User: Which surface of the target does this minibinder cover? The target is a bacterial BclA C-terminal domain-containing protein.

Target sequence: MPPNNAATVAPGTDVSFPQDGPTSGTGIARTGPGTFNLAAIGTYQVLFQVSVTEAGQLILTLNGADLAYTVVGRATGTSQIVGMALVTTTSVNSILTVRNPAGNSTALTITPLAGGTRPVSAHLVITRLQ

Starting binder: SPDFSFRDFRIFNPENFDIDDPSLRRMQELMNRELQAARESGGMSRERFIAFLRRLLEVVPDHEDFRAILKRAIEILES

Backbone model:
């Protein structure tokens, strides 16, 4: 069975990353299917990949606010959106998400196999640098 | 005693992934492998992680946005 993500990510809603993977420390924690707590004030490297059927964009949010400099997208359908950014927090316990921007018109459909034979739909790596 | 390591990282949806850009796929594979090895060994030194990020620069020679981010991460770790 492929990883189970929500089938559709509406504008203004978050991509789900339903399976936990390797972790070190307690400073990066899941608080929901698409919400992640960054406990310490610091700078985090965030890498994400999301396989979608539509042309579209994804953005990182911090505490519900879009981080405009993090927006990435693909102009072609049936593709993978890959983004990397450094995110600096200014308060403890900040919440990070990967979001379909609220101003966009297109919901994104997650593809659980991404055109291959192995289960994959979305991938997220968060690493605290300082 | 083990080397100092940064302590906080997390990988979500660690299943195999199939990125159609081979350089980006290689980068993600190496990142996942290195962070998993750090978890299994109880940590990773700052110097080892810096060296790893420099290796990632060799894997993504044509992705200037990613390269800029990797270089900035190295600067932060060295400061």
């Amino acid at each position: 069975m492929p990883p189970n993500n929500a089938a559709t990510v509406a504008p203004g809603t978050d991509v789900s990353f339903p399976q936990d993977g390797p972790t070190s420390g307690t400073g990066i924690a899941r608080t929901g299917p698409g919400t992640f707590n960054l406990a310490a004030i610091g700078t985090y490297q965030v890498l994400f990949q999301v396989s979608v059927t539509e042309a579209g964009q994804l953005i990182l949010t911090l505490n519900g606010a879009d981080l405009a400099y993090t927006v990435v997208g693909r102009a072609t359908g049936t593709s993978q959106i890959v983004g990397m950014a450094l995110v600096t927090t200014t308060s403890v316990n900040s919440i990070l998400t990967v979001r379909n921007p609220a101003g966009n018109s297109t919901a994104l459909t997650i593809t659980p196999l991404a055109g291959g034979t192995r289960p994959v739909s979305a991938h997220l790596v968060i690493t605290r640098l300082q | 005693s083990p080397d100092f390591s940064f302590r906080d990282f997390r990988i979500f949806n660690p299943e195999n992934f199939d990125i159609d850009d081979p350089s980006l796929r290689r980068m993600q594979e190496l990142m996942n492998r290195e962070l998993q090895a750090a978890r299994e060994s109880g940590g990773m030194s700052r110097e080892r992680f810096i060296a790893f990020l420099r290796r990632l620069l060799e894997v993504v020679p044509d992705h200037e946005d990613f390269r800029a981010i990797l270089k900035r991460a190295i600067e932060i770790l060295e400061s």

Reply: It covers a surface made mostly of strands. The binder's own strand and the following loop make backbone hydrogen bonds with target segments around Gly21 to Gly25 and Leu124 to Arg128. Its helices rest on a largely nonpolar target patch that includes Leu47, Val82, Met84, Leu86 and Leu129. All structures and binding outcomes here are computed, not measured.

User: Does the first step, R10V with L70K and I76F, improve predicted binding?

Reply: No, it is a large predicted regression. In the parent sequence, the best design so far, binder Arg10 forms a salt bridge with target Asp20, Leu70 touches target Met84, and Ile76 meets target Leu129 and Gln130. The variant has no reliable pose. Placing a charge against methionine may be costly, but no mutation is isolated.

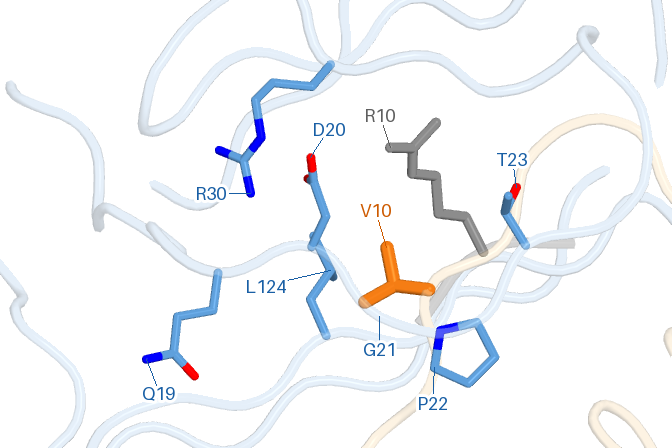
R10V on the earlier pose near target Asp20 and Thr23, with the old side chain gray, the new one orange and target residues blue. Throughout, dashed lines are the polar contacts of just the one model drawn; the description keeps to bonds found in a majority of the models.

User: Does combining R7Y, F9Y and F12G gain or lose affinity?

Reply: It probably loses predicted affinity, so the parent sequence stays. Binder Phe12 lies against target Ile28, Arg30, Phe36 and Leu124, whereas glycine holds no stable contact. The binder repositions: its residues 7 and 9 leave target Ser24, Tyr7 takes over much of the vacated patch, and Tyr9 reaches target Ala6, Pro18 and Ile110. Losing the Phe12 ring may drive this rearrangement.

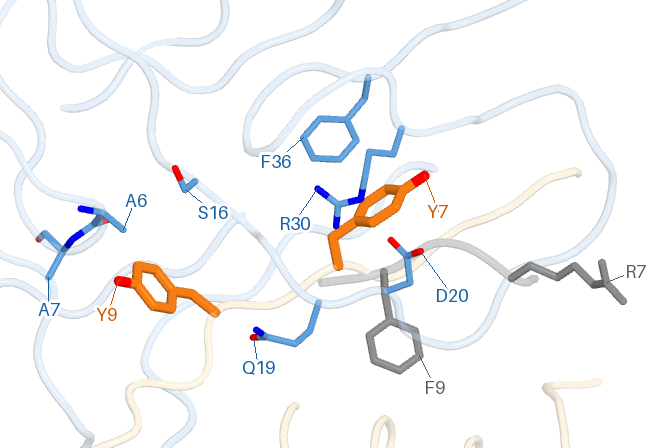
F9Y and R7Y near target Ala6, Asp20, Arg30 and Phe36, with the old binder laid onto the new pose.

User: Rank L24Q against the parent sequence: which binds more strongly?

Reply: The parent sequence is predicted to bind far more strongly. Leu24, in the binder's first helix, rests on target Val82, and with glutamine no dependable placement emerges. A polar amide seems a poor partner for that valine.

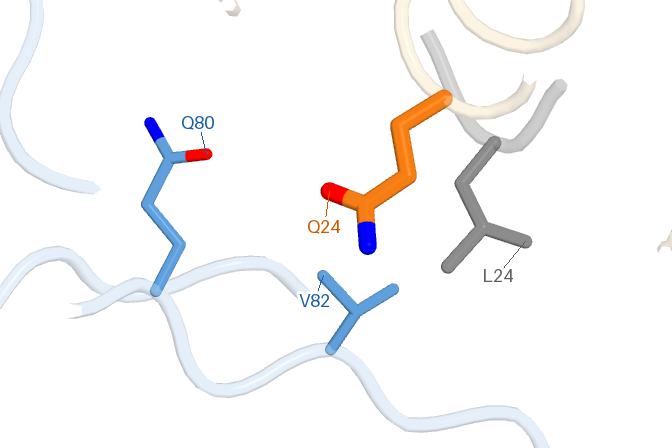
L24Q on the earlier pose, beside target Gln80 and Val82.

User: Is I11V an improvement?

Reply: No, a predicted regression. Binder loop residue Ile11 touches target Pro22 and Val125 and pairs its backbone with target Gly21 and Pro22. Valine keeps none of this consistently, perhaps because it is one carbon too short to seat the loop.

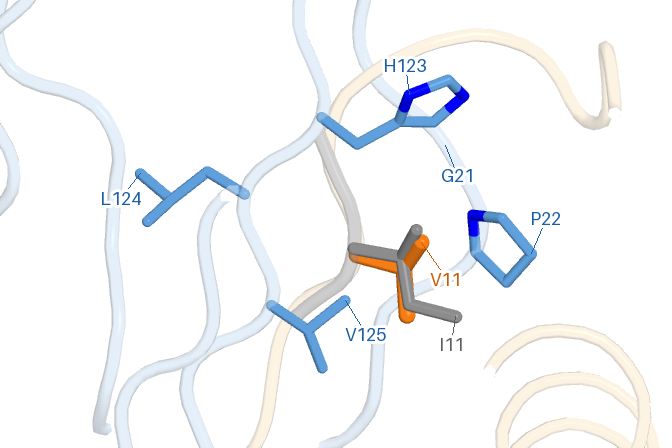
I11V beside target Gly21, Pro22 and Val125.

User: Does F49V lose or gain affinity?

Reply: It loses affinity in the prediction. Phe49, in the binder's second helix, leans on target Thr127. Valine only grazes that residue and the binder moves, suggesting that the ring's reach matters.

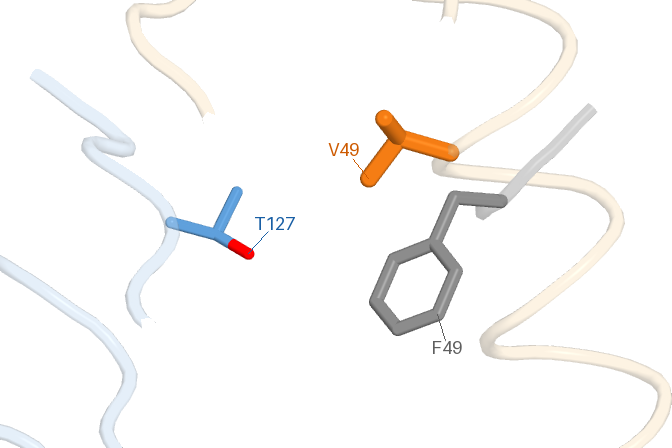
F49V near target Thr127, with the old binder laid onto the new pose.

User: Which binds more strongly, R10Y or the parent sequence?

Reply: The variant is predicted to be stronger and becomes the parent sequence. Binder Arg10's salt bridge to target Asp20 disappears. Tyr10 instead pairs its backbone with target Gln19 and lies against Gln19, Asp20, Gly21, Val120 and His123.

Binder Asp8 now pairs with target Gly21 and Pro22, as Ile11 does in the starting design. The strand thus seems to slide by about three residues, and the benefit may come from this new alignment as well as from the ring.

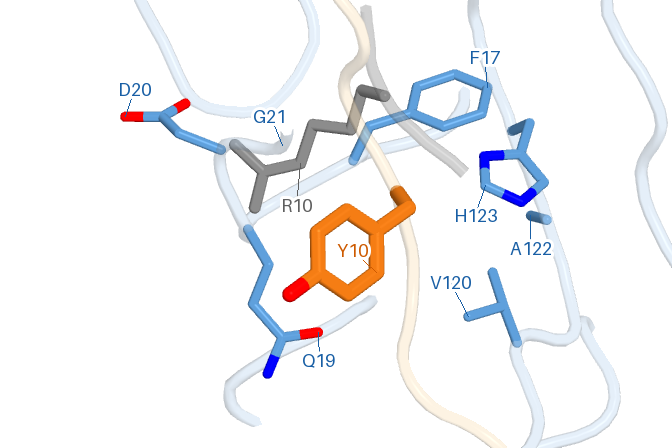
R10Y near target Gln19, Asp20, Val120 and His123, with the old binder laid onto the new pose.

User: Does I76H improve on this new parent sequence?

Reply: No, modelled binding is much worse. Ile76, in the binder's third helix, sits against target Leu129 and Gln130, and the histidine variant cannot be placed with confidence. The more polar ring presumably suits that leucine less well than an aliphatic side chain does.

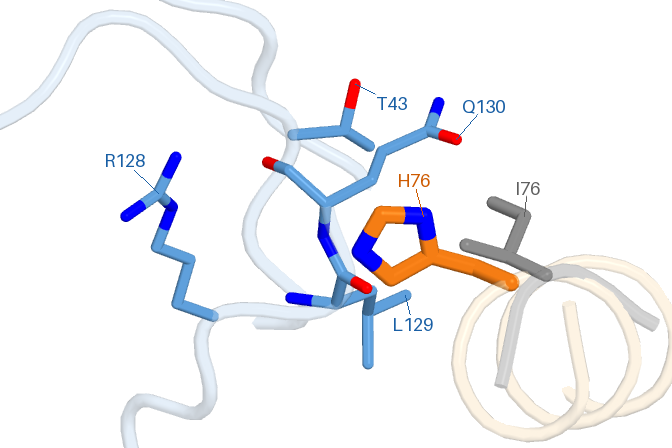
I76H on the earlier pose, near target Leu129 and Gln130.

User: Is affinity gained or lost with D8M, Y10W and S45F together?

Reply: Predicted affinity falls sharply. Binder Asp8 hydrogen-bonds to target His123, Tyr10 lies against that same histidine, and loop residue Ser45 just brushes target Ser24. The variant finds no convincing pose. Disturbing two closely fitted strand positions is a plausible cause, though this step cannot apportion the loss.

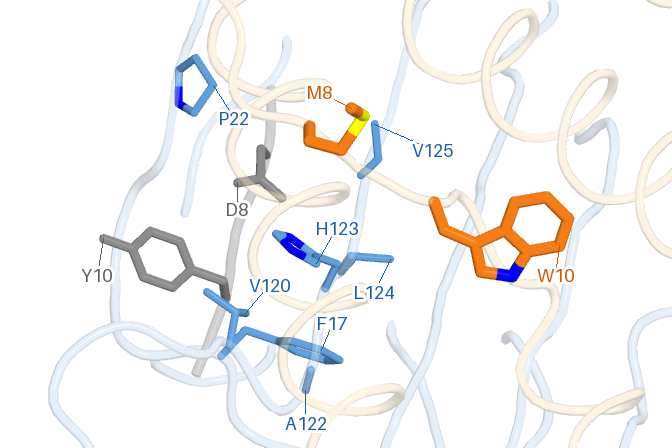
D8M and Y10W on the earlier pose, near target Pro22, Val120 and His123.

User: How does N13P with N16F and F17E rank against the parent sequence?

Reply: The variant is computed to bind more strongly, and all three loop mutations carry forward. Binder Asn13 contacts target Pro112 and Pro119, whereas Pro13 makes a backbone hydrogen bond to target Ser121. Binder Glu17 sits more firmly on target Val120 than Phe17 does, while Phe16 loses Asn16's faint contact with target Pro119. Further off, binder Asp3, Ser5 and Asp8 add contacts with target Arg128, Ile28 and His123, respectively. Proline may help shape the loop, but the credit belongs to the set.

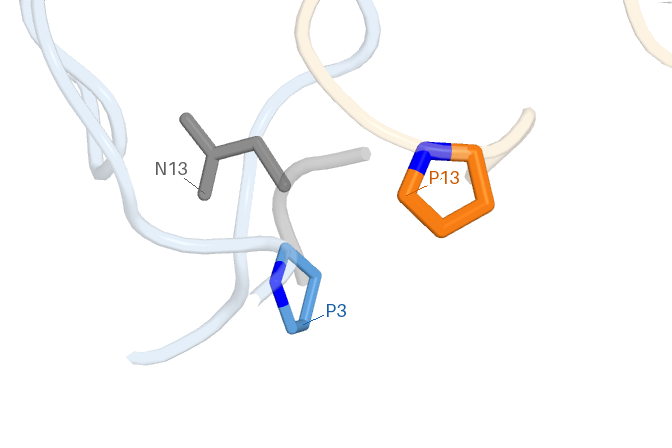
N13P with target Pro3, the old binder laid onto the new pose.

User: Do D3I, S5N and Y10W together improve binding?

Reply: No, they give a large predicted regression. Binder Asp3's salt bridge and Ser5's backbone pairing, both with target Arg128, vanish, and neither replacement finds a lasting partner. Binder Trp10 only skims the surface, losing Tyr10's hydrogen bonds to target Gln19, and the pose changes. Both tryptophan variants fare badly, although neither isolates Y10W.

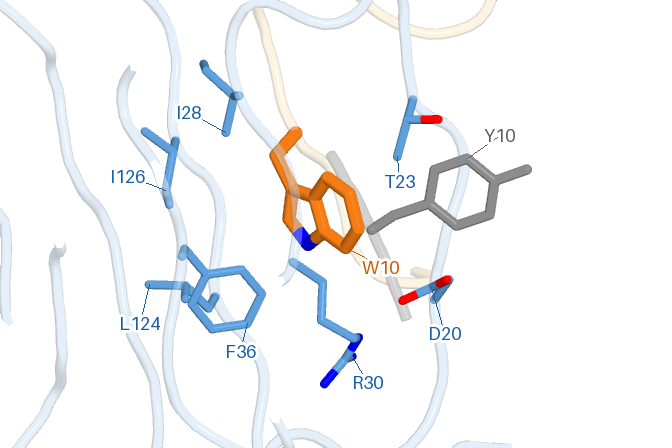
Y10W near target Asp20, Thr23 and Leu124, with the old binder laid onto the new pose.

User: Does F4L with R7Q and R39S gain or lose affinity?

Reply: It gains predicted affinity and becomes the parent sequence. On the binder's strand, Gln7 trades arginine's salt bridge with target Asp20 for hydrogen bonds to target Gly21 and Thr23. In the first helix, Ser39 keeps the contact with target Pro22 and adds a hydrogen bond to the Thr23 backbone. Binder loop residue Leu4 touches target Thr127 more lightly than Phe4 does.

Binder Phe6 and Tyr10 also gain packing, while Asp3 loses its salt bridge. Smaller side chains may let the strand settle closer, but their individual contributions are unknown.

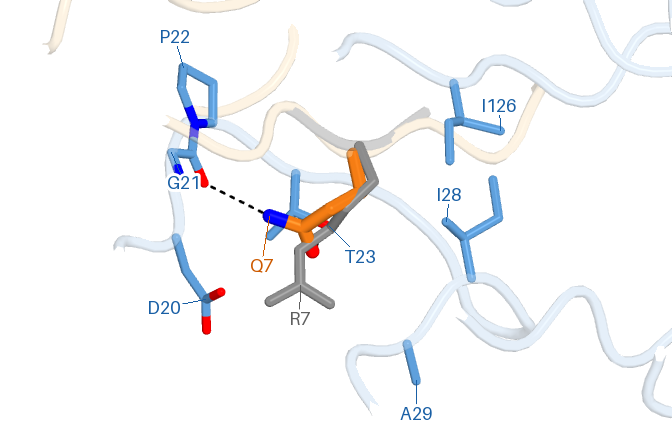
R7Q among target Asp20, Gly21, Thr23 and Ile28.

User: Does I11Y represent an improvement?

Reply: No, predicted binding is neither better nor worse, so Ile11 stays. Binder Tyr11 keeps the backbone pairing with target Ala122 and the contact with Ile110, while exchanging target Phe17 for Pro18. Contacts gained and lost elsewhere may cancel out.

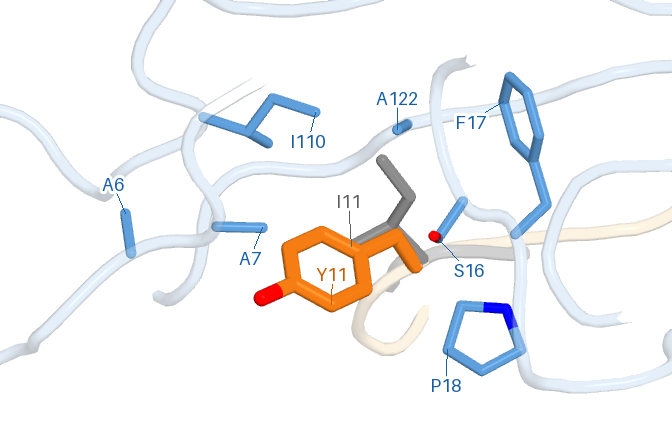
I11Y near target Phe17, Pro18, Ile110 and Ala122.

User: Does F9N raise or lower affinity?

Reply: It lowers computed affinity greatly. In the realigned strand, binder Phe9 lies against target Phe17, Ile28, Arg30, Phe36, Leu124 and Ile126. Asparagine contacts only target His123, and binder Ser5 and Gln7 lose hydrogen bonds too. The ring appears to anchor the strand in a mostly hydrophobic patch that a small amide cannot fill.

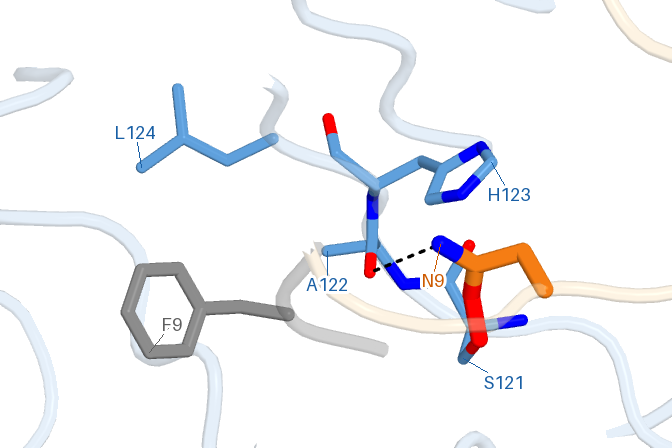
F9N near target His123 and Leu124, with the old binder laid onto the new pose.

User: Rank E15N against the parent sequence.

Reply: The variant comes out stronger in the prediction and is carried forward. Binder loop residue Glu15 has no stable partner, whereas Asn15 hydrogen-bonds to the backbone of target Pro119, rests on Val120 and pairs with the Ser121 backbone. Binder Phe12, Phe16 and Asp18 gain contacts with target Ser121, His123 and Ser51, respectively. The shorter, neutral side chain seems to let the whole loop lie down on the target.

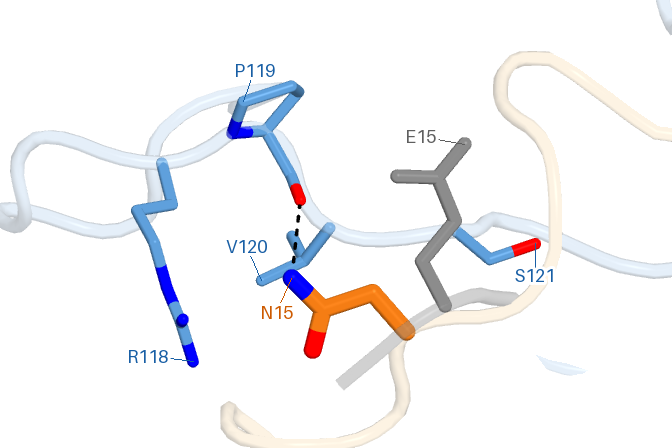
E15N beside target Pro119, Val120 and Ser121.

User: Does A73L improve binding?

Reply: No, it is a severe predicted regression. Ala73, in the binder's third helix, lightly touches target Gln45, Leu86 and Leu129, and leucine leaves no trustworthy pose. What looks like room to fill is probably too tight for a larger side chain.

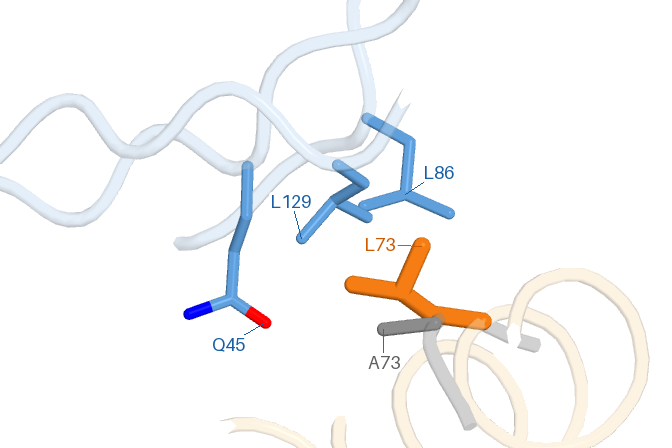
A73L on the earlier pose, near target Gln45, Leu86 and Leu129.

User: Does E17W lose or gain affinity?

Reply: It is expected to lose affinity. Binder Glu17 now forms a salt bridge with target Arg118, which tryptophan merely brushes. Binder Phe12 also loses its hydrogen bond to target Ser121, and Asn15 its packing on target Val120. The charge pair likely helps hold this loop in place.

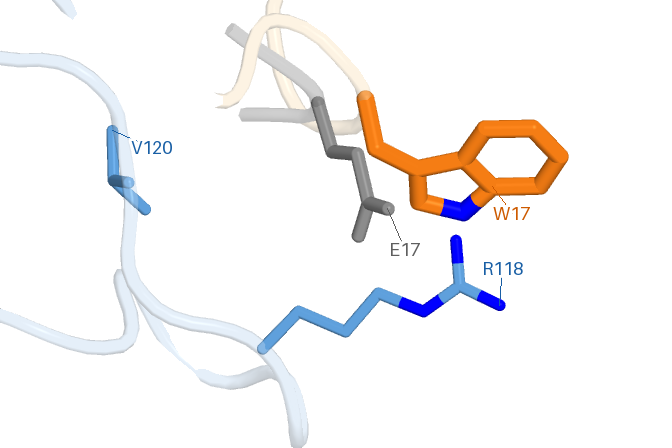
E17W beside target Arg118 and Val120.

User: Which binds more strongly, F12Y or the parent sequence?

Reply: Neither; they look equivalent in the prediction, and Phe12 stays. Both rings in this binder loop position rest on target Pro112 and Pro119. Tyrosine drops the contacts with target Val120 and Ser121 at no evident cost, and its hydroxyl gains no hydrogen bond to the target.

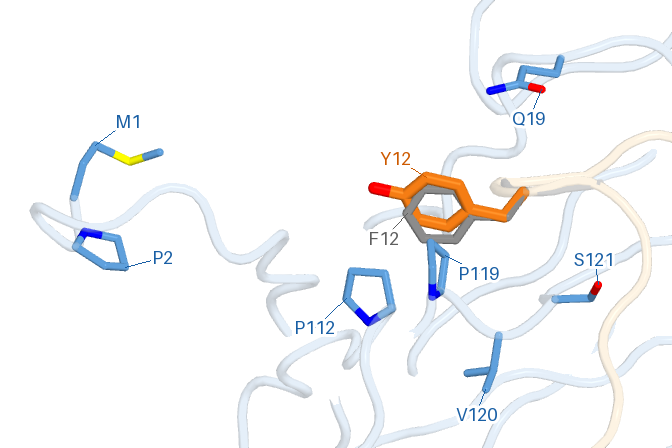
F12Y near target Pro112, Pro119, Val120 and Ser121.

User: Which design is best overall, and what does this target want from a binder?

Reply: The best carries F4L, R7Q, R10Y, N13P, E15N, N16F, F17E and R39S. It is predicted to bind far better than the starting design, with a confidently modelled interface.

Final binder: SPDLSFQDFYIFPPNFEDIDDPSLRRMQELMNRELQAASESGGMSRERFIAFLRRLLEVVPDHEDFRAILKRAIEILES

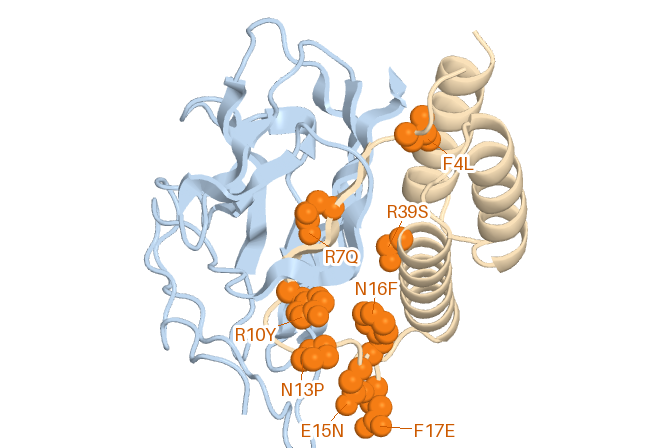
The whole final complex, with the target pale blue, the binder pale orange and side chains that differ from the start as orange spheres.

The predictions favor a binder strand, spanning positions 5 to 10, that pairs with target backbone on both sides. It carries Phe9 in the hydrophobic patch around target Phe36 and Leu124, Tyr10 against target Gln19 and His123, and polar Gln7 and Asp8 hydrogen-bonding to target Thr23 and His123. In the following loop, they favor a short neutral amide at position 15 and an acid at 17 facing target Arg118, while positions 11 and 12 each tolerate tyrosine.

On the binder's helices, they favor nonpolar side chains of suitable size: Leu24 on target Val82, Phe49 on target Thr127, Ile76 on target Leu129, and a small Ala73. They argue against polar replacements at binder positions 9, 24 and 76, shrinking 49, enlarging 73, or swapping the acid at 17 for a bulky ring. Tryptophan at 10 and lysine at 70 are also suspect, though both appear only alongside other mutations.